Scientist: This site on a glyoxalase/fosfomycin resistance/dioxygenase domain-containing protein mixes greasy side chains with charges and exposed backbone. How does a nanobody cover the first while satisfying the rest?

Here is the target: MVTVQPYLNFKGTTEAAFTFYKSVFGGEFIAMQRFKDTPEGARLPAHEQDKIMHAALAIGKNTVLMATDALESAGHQVQEGTNFHLSLQVESEQEADALFAALAEGGKVNMPLQSTFWGDYFGMLQDRFGIQWMISYTYPVAVGQTASDQQAGTVV

And the starting nanobody: QLQLVESGGGLVQPGGSLRLSCEASGFTSRGYLGGWYRQAPGKQRELVAFIFNPFITIYADSVKGRFTISRDNAKNTVYLQMNSLRPEDTAIYYCAAYILENRKWPEYWGKGTPVTVSS

In silico complex, binder last:
């Protein structure tokens, strides 16, 4: 079975971002490896040596969030885009409110959490590190509505 | 046992190309950092190219724009494509692999493959 894992790029803020994500989601760091801790890291400019070569944070039941800092000396460019989001499926309005408020701190609310015609409690935000999130809680099936109607109706 | 085997070296004229391969055995599904090094007669071994991750590679200044390191994880092989070769590129080329163990990076080396660039 194929799984999909988010791999993010930051311009030097990976450690701060992942520390923040751990405070929001919980979970455990699987890796937090700096360039300086590798055999050839000392060849990098001094200001890049403390940057993160690879970070991994286990969240939820099957998700590993991963990231790398871009290094200008290696020509690695990062552009923040609008063409993707990380979507969080949660199990209650209360969980949605808590995660949304925590992730939105210092960031930008693009769509406040609200009930939608397709049966979700849904919102969209960009966090203070530039990552775009959706938070969604799917209401239980209501009288006169089927589960297939809810599944087919999710709109972004 | 973890082993690295280099191949692809040989004699080539200036301006020519060679592709070196470093096949790792015993490295099953383990992640490792990989690099190419060289040692000319009477000189210290020097870094040629190194892969930190899929996004970050570095090169010695003397080979930038001419050499390209790459990795094929399915074949457990690291490559060095050497273009526009010069006589000063003449050396024994070694591959190395580093595996993270207990917060340290033990190193593994191949036996080397000779490259001679002359007319």
């Amino acid at each position: 079975m194929v799984t999909v894992q988010p791999y993010l790029n930051f311009k030097g803020t990976t450690e701060a971002a992942f520390t923040f994500y751990k405070s929001v989601f919980g979970g455990e760091f699987i890796a937090m490896q700096r360039f300086k801790d590798t055999p050839e890291g000392a060849r990098l400019p001094a200001h890049e040596q403390d940057k993160i070569m690879h970070a991994a944070l286990a969240i939820g039941k099957n998700t590993v969030l991963m990231a790398t800092d871009a290094l200008e000396s290696a020509g690695h460019q990062v552009q923040e885009g609008t063409n993707f989001h990380l979507s969080l499926q949660v199990e209650s309005e209360q969980e949605a409110d808590a995660l949304f408020a925590a992730l939105a701190e210092g960031g930008k609310v693009n769509m406040p959490l609200q009930s939608t015609f397709w049966g979700d409690y849904f919102g969209m935000l960009q966090d203070r590190f530039g990552i775009q999130w959706m938070i969604s809680y799917t209401y239980p099936v209501a009288v006169g509505q089927t589960a297939s109607d809810q599944q087919a109706g999710t709109v972004v | 046992q973890l082993q690295l085997v280099e191949s692809g070296g040989g004699l080539v004229q200036p301006g020519g190309s060679l592709r070196l391969s470093c096949e790792a055995s015993g490295f099953t599904s383990r992640g490792y950092l990989g690099g190419w090094y060289r040692q000319a007669p009477g000189k210290q071994r020097e870094l040629v190219a190194f892969i930190f991750n899929p996004f970050i590679t570095i090169y010695a200044d003397s080979v930038k724009g001419r050499f390209t390191i790459s990795r094929d994880n399915a074949k457990n092989t690291v490559y060095l494509q050497m273009n526009s070769l010069r006589p000063e590129d003449t050396a024994i080329y070694y591959c190395a692999a580093y595996i993270l163990e207990n917060r340290k990076w033990p190193e593994y080396w191949g036996k080397g493959t000779p490259v001679t660039v002359s007319s």

Colleague: Every structure here is modeled, and every binding effect is a prediction, not a measurement. Numbering runs sequentially along each chain, with no antibody scheme. The binder's CDR2 meets target Phe35, Leu44 and Met53, its CDR3 lies along target Asp37 to Pro39, and its framework reaches target Glu40 and Arg43.

Scientist: Take F50H, F52W, N53S and L100H. Binder Phe50 touches target Glu40, while Phe52 nestles among the target's Phe35, Thr38, Glu40, Gly41, Leu44 and Met53. Binder Asn53 hydrogen-bonds to that methionine's backbone, and Leu100 grazes target Gln33. Plainly, does this help or harm binding?

Colleague: It harms predicted binding, so the start remains our reference. The candidate has no reliable placement on the target, so contacts cannot identify the culprit.

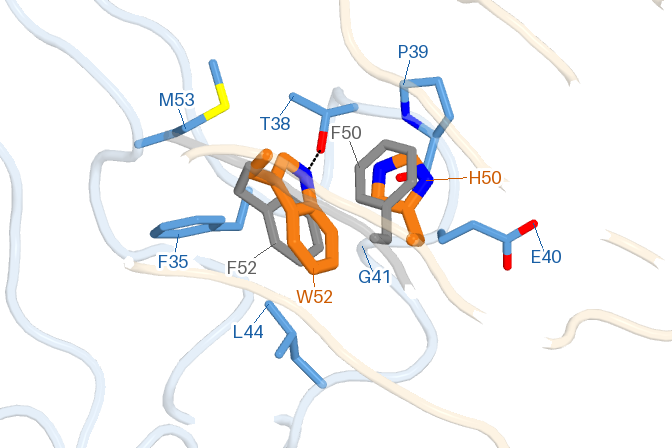
F52W and F50H near target Phe35, Glu40 and Met53, with old side chains gray, new ones orange and target residues blue. Here and below, any dashes link polar atoms that lie close in one sampled model; the text follows the consensus of the predictions, so the two can differ.

Scientist: Binder Ile58 rests against target Arg43. Is I58K, with L100Q beside target Gln33, likely to gain or lose affinity?

Colleague: Likely to lose it. The bound arrangement is uncertain. Lysine might repel the arginine, though either substitution could be responsible.

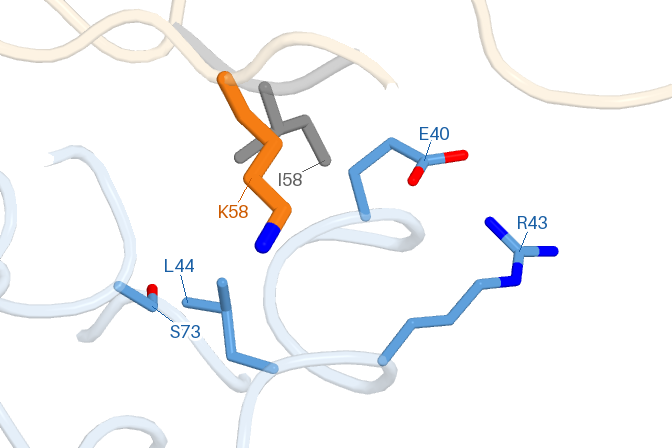
I58K beside target Glu40, Arg43, Leu44 and Ser73.

Scientist: Gly34 in CDR1 makes no lasting target contact. Say whether G34A hurts or helps.

Colleague: It helps in the prediction, and this becomes the reference. Ala34 makes no lasting contact either. Alanine restricts the backbone more than glycine, so it may steady neighboring binder Leu33, which touches target Thr38 and Met53.

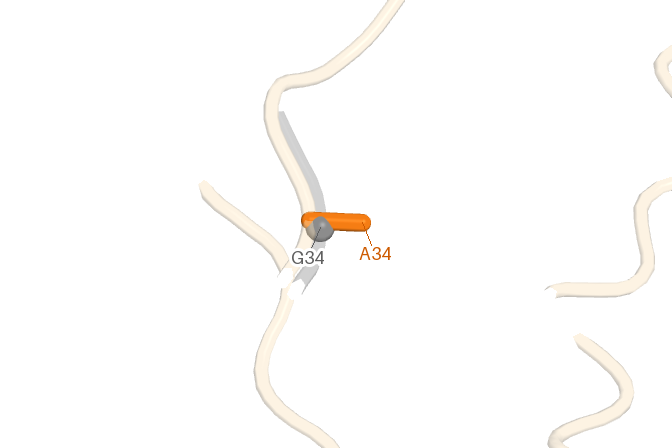
G34A, with no target residue close enough to draw.

Scientist: Which direction does binding move with F52I and F55G? Binder Phe52 occupies the patch around target Phe35, and Phe55 lies against target Tyr7 and His76.

Colleague: Sharply downward, as computed. No dependable complex emerges. Removing both rings probably sacrifices considerable buried hydrophobic surface.

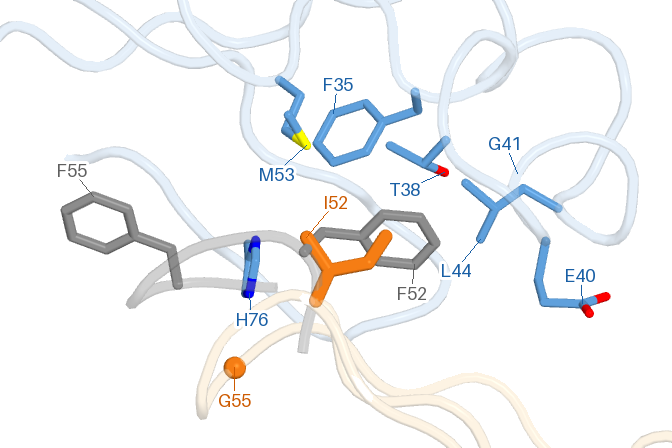
F52I and F55G with target Phe35, Leu44, Met53 and His76.

Scientist: F52M and F55W change those same rings, alongside Y98G and W105P. Binder Tyr98 touches target Pro39. Binder Trp105 contacts target Gln33, Thr38, Pro39 and Met53, and hydrogen-bonds to the target's Asp37 backbone. Worth pursuing?

Colleague: No, it is predicted to bind far worse, with its position unresolved. Proline cannot donate tryptophan's hydrogen bond, but that is only one possible cause.

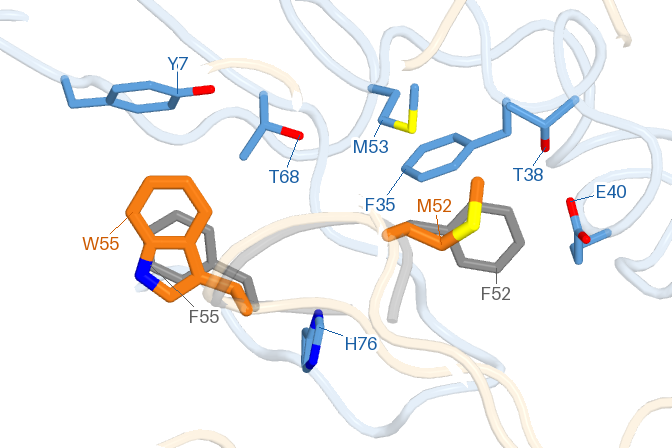
F52M and F55W near target Tyr7, Phe35, Met53 and His76.

Scientist: Tell me plainly whether F52V alone, in the patch by target Phe35 and Met53, helps or harms.

Colleague: It greatly harms modeled binding. There is no trustworthy pose, but this candidate isolates the position. Valine is hydrophobic too, so the patch probably needs phenylalanine's reach or flat face.

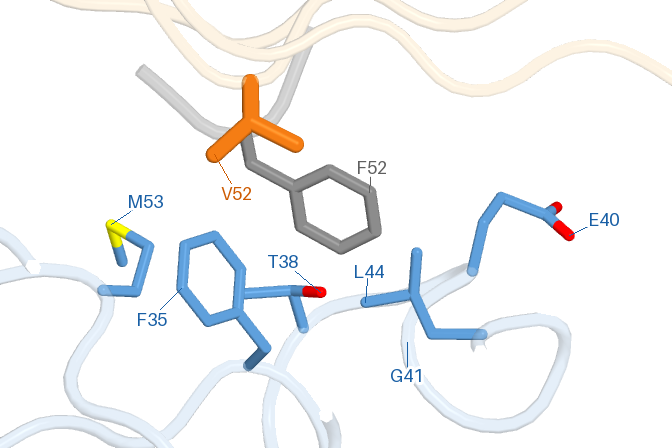
F52V among target Phe35, Thr38, Glu40, Gly41, Leu44 and Met53.

Scientist: Assess F50H, N53M, I58Q and Y98V. The old residues meet target Glu40, the Met53 backbone, Arg43 and Pro39, respectively.

Colleague: Likely to lose a great deal of affinity. Its contacts cannot be assigned. Methionine lacks asparagine's hydrogen-bonding amide, which may contribute alongside altered packing elsewhere.

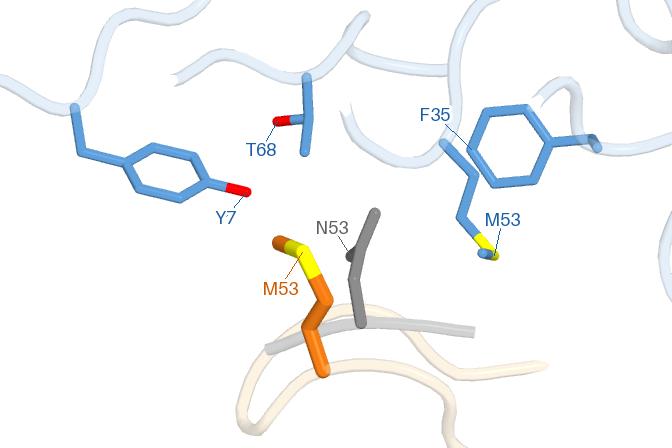
N53M laid onto the earlier design's pose, near target Tyr7, Phe35, Met53 and Thr68.

Scientist: Do G31E and I56T hurt or help? Binder Gly31 has no stable partner, while Ile56 touches target Phe35, Leu71, Ala74 and His76.

Colleague: They are predicted to help, and both join Ala34 in the reference. Binder Thr56 keeps only target Phe35 and Leu71, and Glu31 gains no stable partner. A smaller, more polar residue may suit position 56, but the credit cannot be divided.

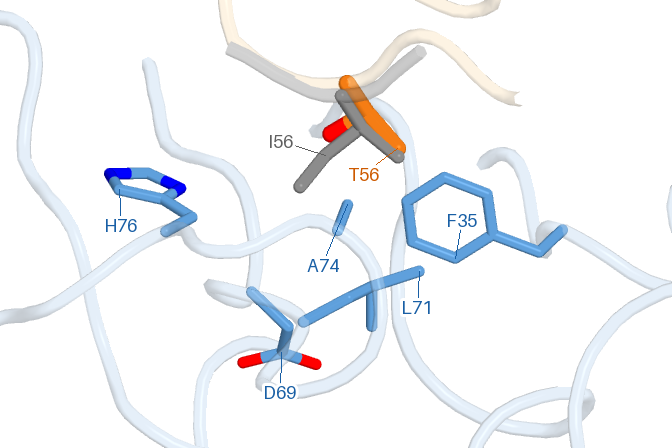
I56T beside target Phe35, Leu71, Ala74 and His76.

Scientist: Where does binding move with F50R, N53Q, T56K and L100S? These replace contacts with target Glu40, the Met53 backbone, Phe35 and Leu71, and Gln33.

Colleague: Far downward in the prediction, without a convincing pose. Arginine could in principle pair with target Glu40, but nearby opposite charges guarantee nothing, and lysine may sit poorly against hydrophobic neighbors.

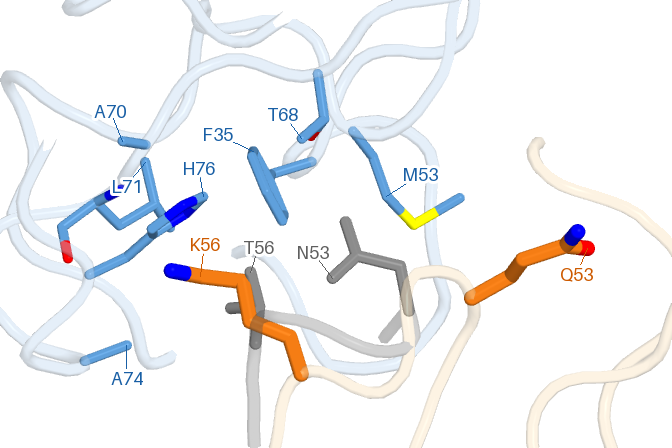
T56K and N53Q laid onto the earlier design's pose, near target Phe35, Met53 and Leu71.

Scientist: Is A34G with T56I worth pursuing? Binder Ala34 lacks a steady contact, and Thr56 touches target Phe35 and Leu71.

Colleague: No, it is expected to bind worse. Binder Ile56 regains target Ala74 and His76, so broader contact need not be better. Since binder Glu31 stays, Ala34, Thr56 or both probably contribute something themselves.

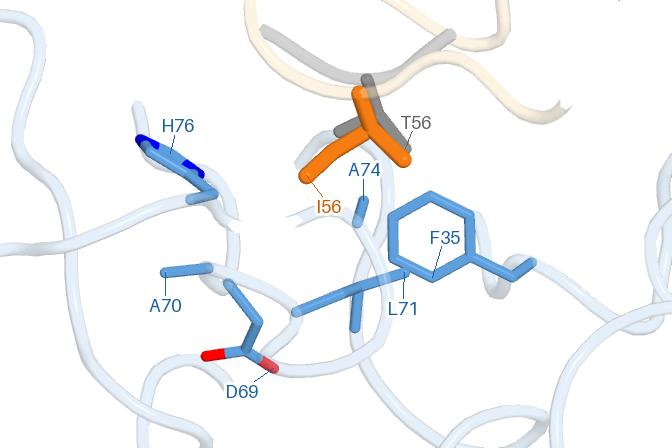
T56I with target Phe35, Leu71, Ala74 and His76.

Scientist: Do T28A, I58L, R103G and E107D help or harm? Of the old residues, only Ile58 consistently touches the target, at Arg43.

Colleague: They help computed binding, and all enter the reference. Binder Leu58 still meets target Arg43, and the others gain no regular contact. Leucine may fit the arginine's hydrocarbon stem better, but the contacts do not explain the gain.

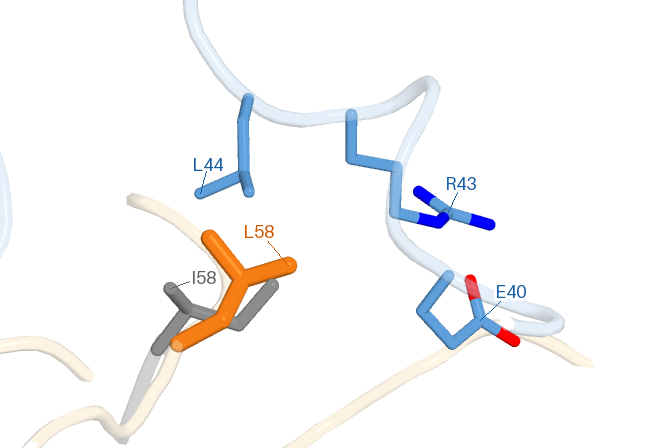
I58L near target Glu40, Arg43 and Leu44.

Scientist: Binder Trp105 now covers target Thr38 and Pro39 and bonds to the Asp37 backbone. Is W105L likely to gain or lose affinity?

Colleague: Likely to lose heavily. Leucine only skims those residues, and its side chain cannot hydrogen-bond. Binder Tyr98 gains a hydrogen bond to target Glu40, but binder Tyr37 and Phe52 lose packing against target Glu40 and Thr38, respectively. The indole probably helps seat this whole stretch.

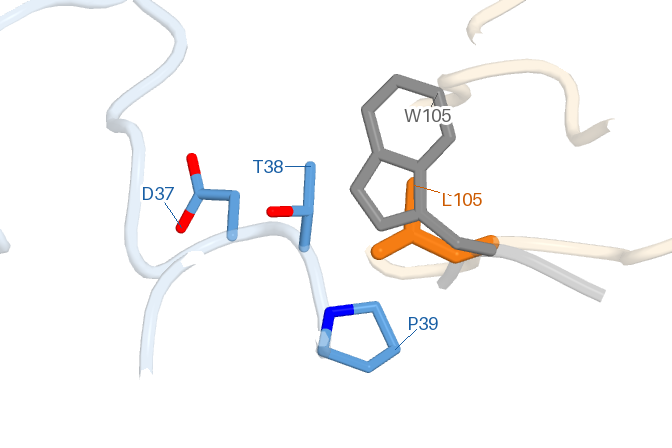
W105L against target Asp37, Thr38 and Pro39.

Scientist: Asn102 in CDR3 has no persistent target contact. Does N102G hurt or help?

Colleague: Neither, by prediction, so the reference stands. Glycine makes none either, suggesting the interface has little use for this side chain.

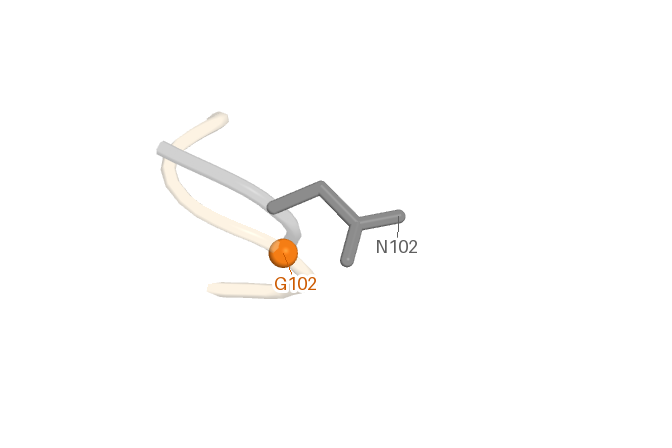
N102G, with no target residue near enough to show.

Scientist: Binder Lys104 also lacks a regular partner. Which direction with K104E?

Colleague: Predicted binding stays about flat, and Lys104 is kept. The glutamate finds no steady partner, which may explain why charge reversal is tolerated. Binder Phe55 picks up target Asn9 without evident benefit.

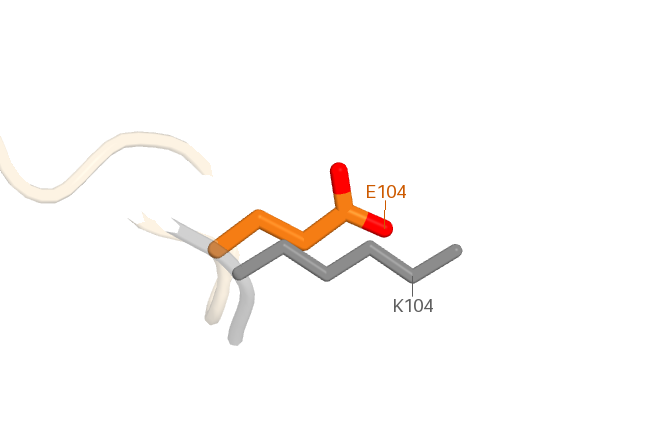
K104E, with no target residue within drawing range.

Scientist: Consider L33F, F50V, F55T and Y98R. Binder Leu33 touches target Thr38 and Met53, and Phe55 meets target Tyr7, Thr68 and His76. Binder Phe50 and Tyr98 meet target Glu40 and Pro39. Worth pursuing?

Colleague: No, modeled binding is far weaker, and the placement is unclear. Losing three rings may strip away packing, while the new one might crowd its neighbors.

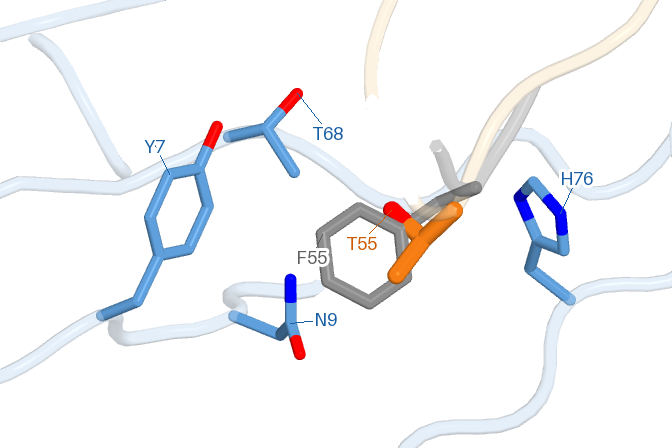
F55T near target Tyr7, Asn9, Thr68 and His76.

Scientist: Tell me whether T56Y helps or harms, where threonine touches target Phe35 and Leu71.

Colleague: It harms predicted binding. Tyrosine reaches target Leu44, Leu71, Ala74 and His76 and hydrogen-bonds to target Ser73, but leaves Phe35. As with isoleucine, extra reach brings no evident reward, suggesting a compact residue fits better.

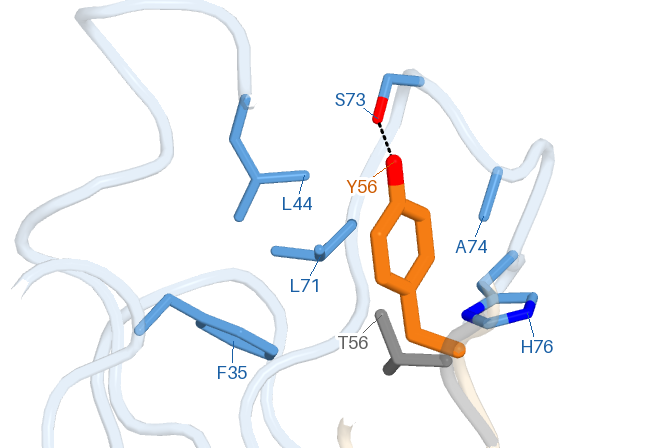
T56Y among target Phe35, Leu44, Leu71, Ser73, Ala74 and His76.

Scientist: Which design comes out best overall?

Colleague: The one carrying T28A, G31E, G34A, I56T, I58L, R103G and E107D. It is predicted to bind far better than the start, with moderate confidence in its interface.

Its sequence is: QLQLVESGGGLVQPGGSLRLSCEASGFASREYLAGWYRQAPGKQRELVAFIFNPFTTLYADSVKGRFTISRDNAKNTVYLQMNSLRPEDTAIYYCAAYILENGKWPDYWGKGTPVTVSS

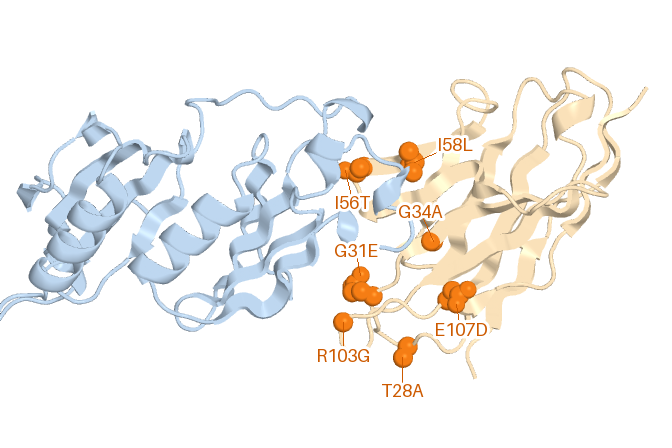
The final complex, with the target pale blue, the binder pale orange and side chains that differ from the start as orange spheres.

Scientist: So what does this target want from a binder?

Colleague: The predictions most clearly favor binder Phe52 in the patch around target Phe35 and Met53, and binder Trp105 covering target Thr38 and Pro39 while bonding to the Asp37 backbone. They also favor compact threonine at binder position 56 and alanine at 34.

Support for binder Leu33, Phe50, Asn53, Phe55, Leu58 and Tyr98 comes only from combined substitutions, but points toward keeping their hydrophobic packing and the asparagine's hydrogen bond. Framework Tyr37 and Leu47 also meet target Glu40, though neither is varied. The predictions argue against smaller aliphatic replacements for binder Phe52 or Trp105, bulk at 56, and replacing several contact residues at once.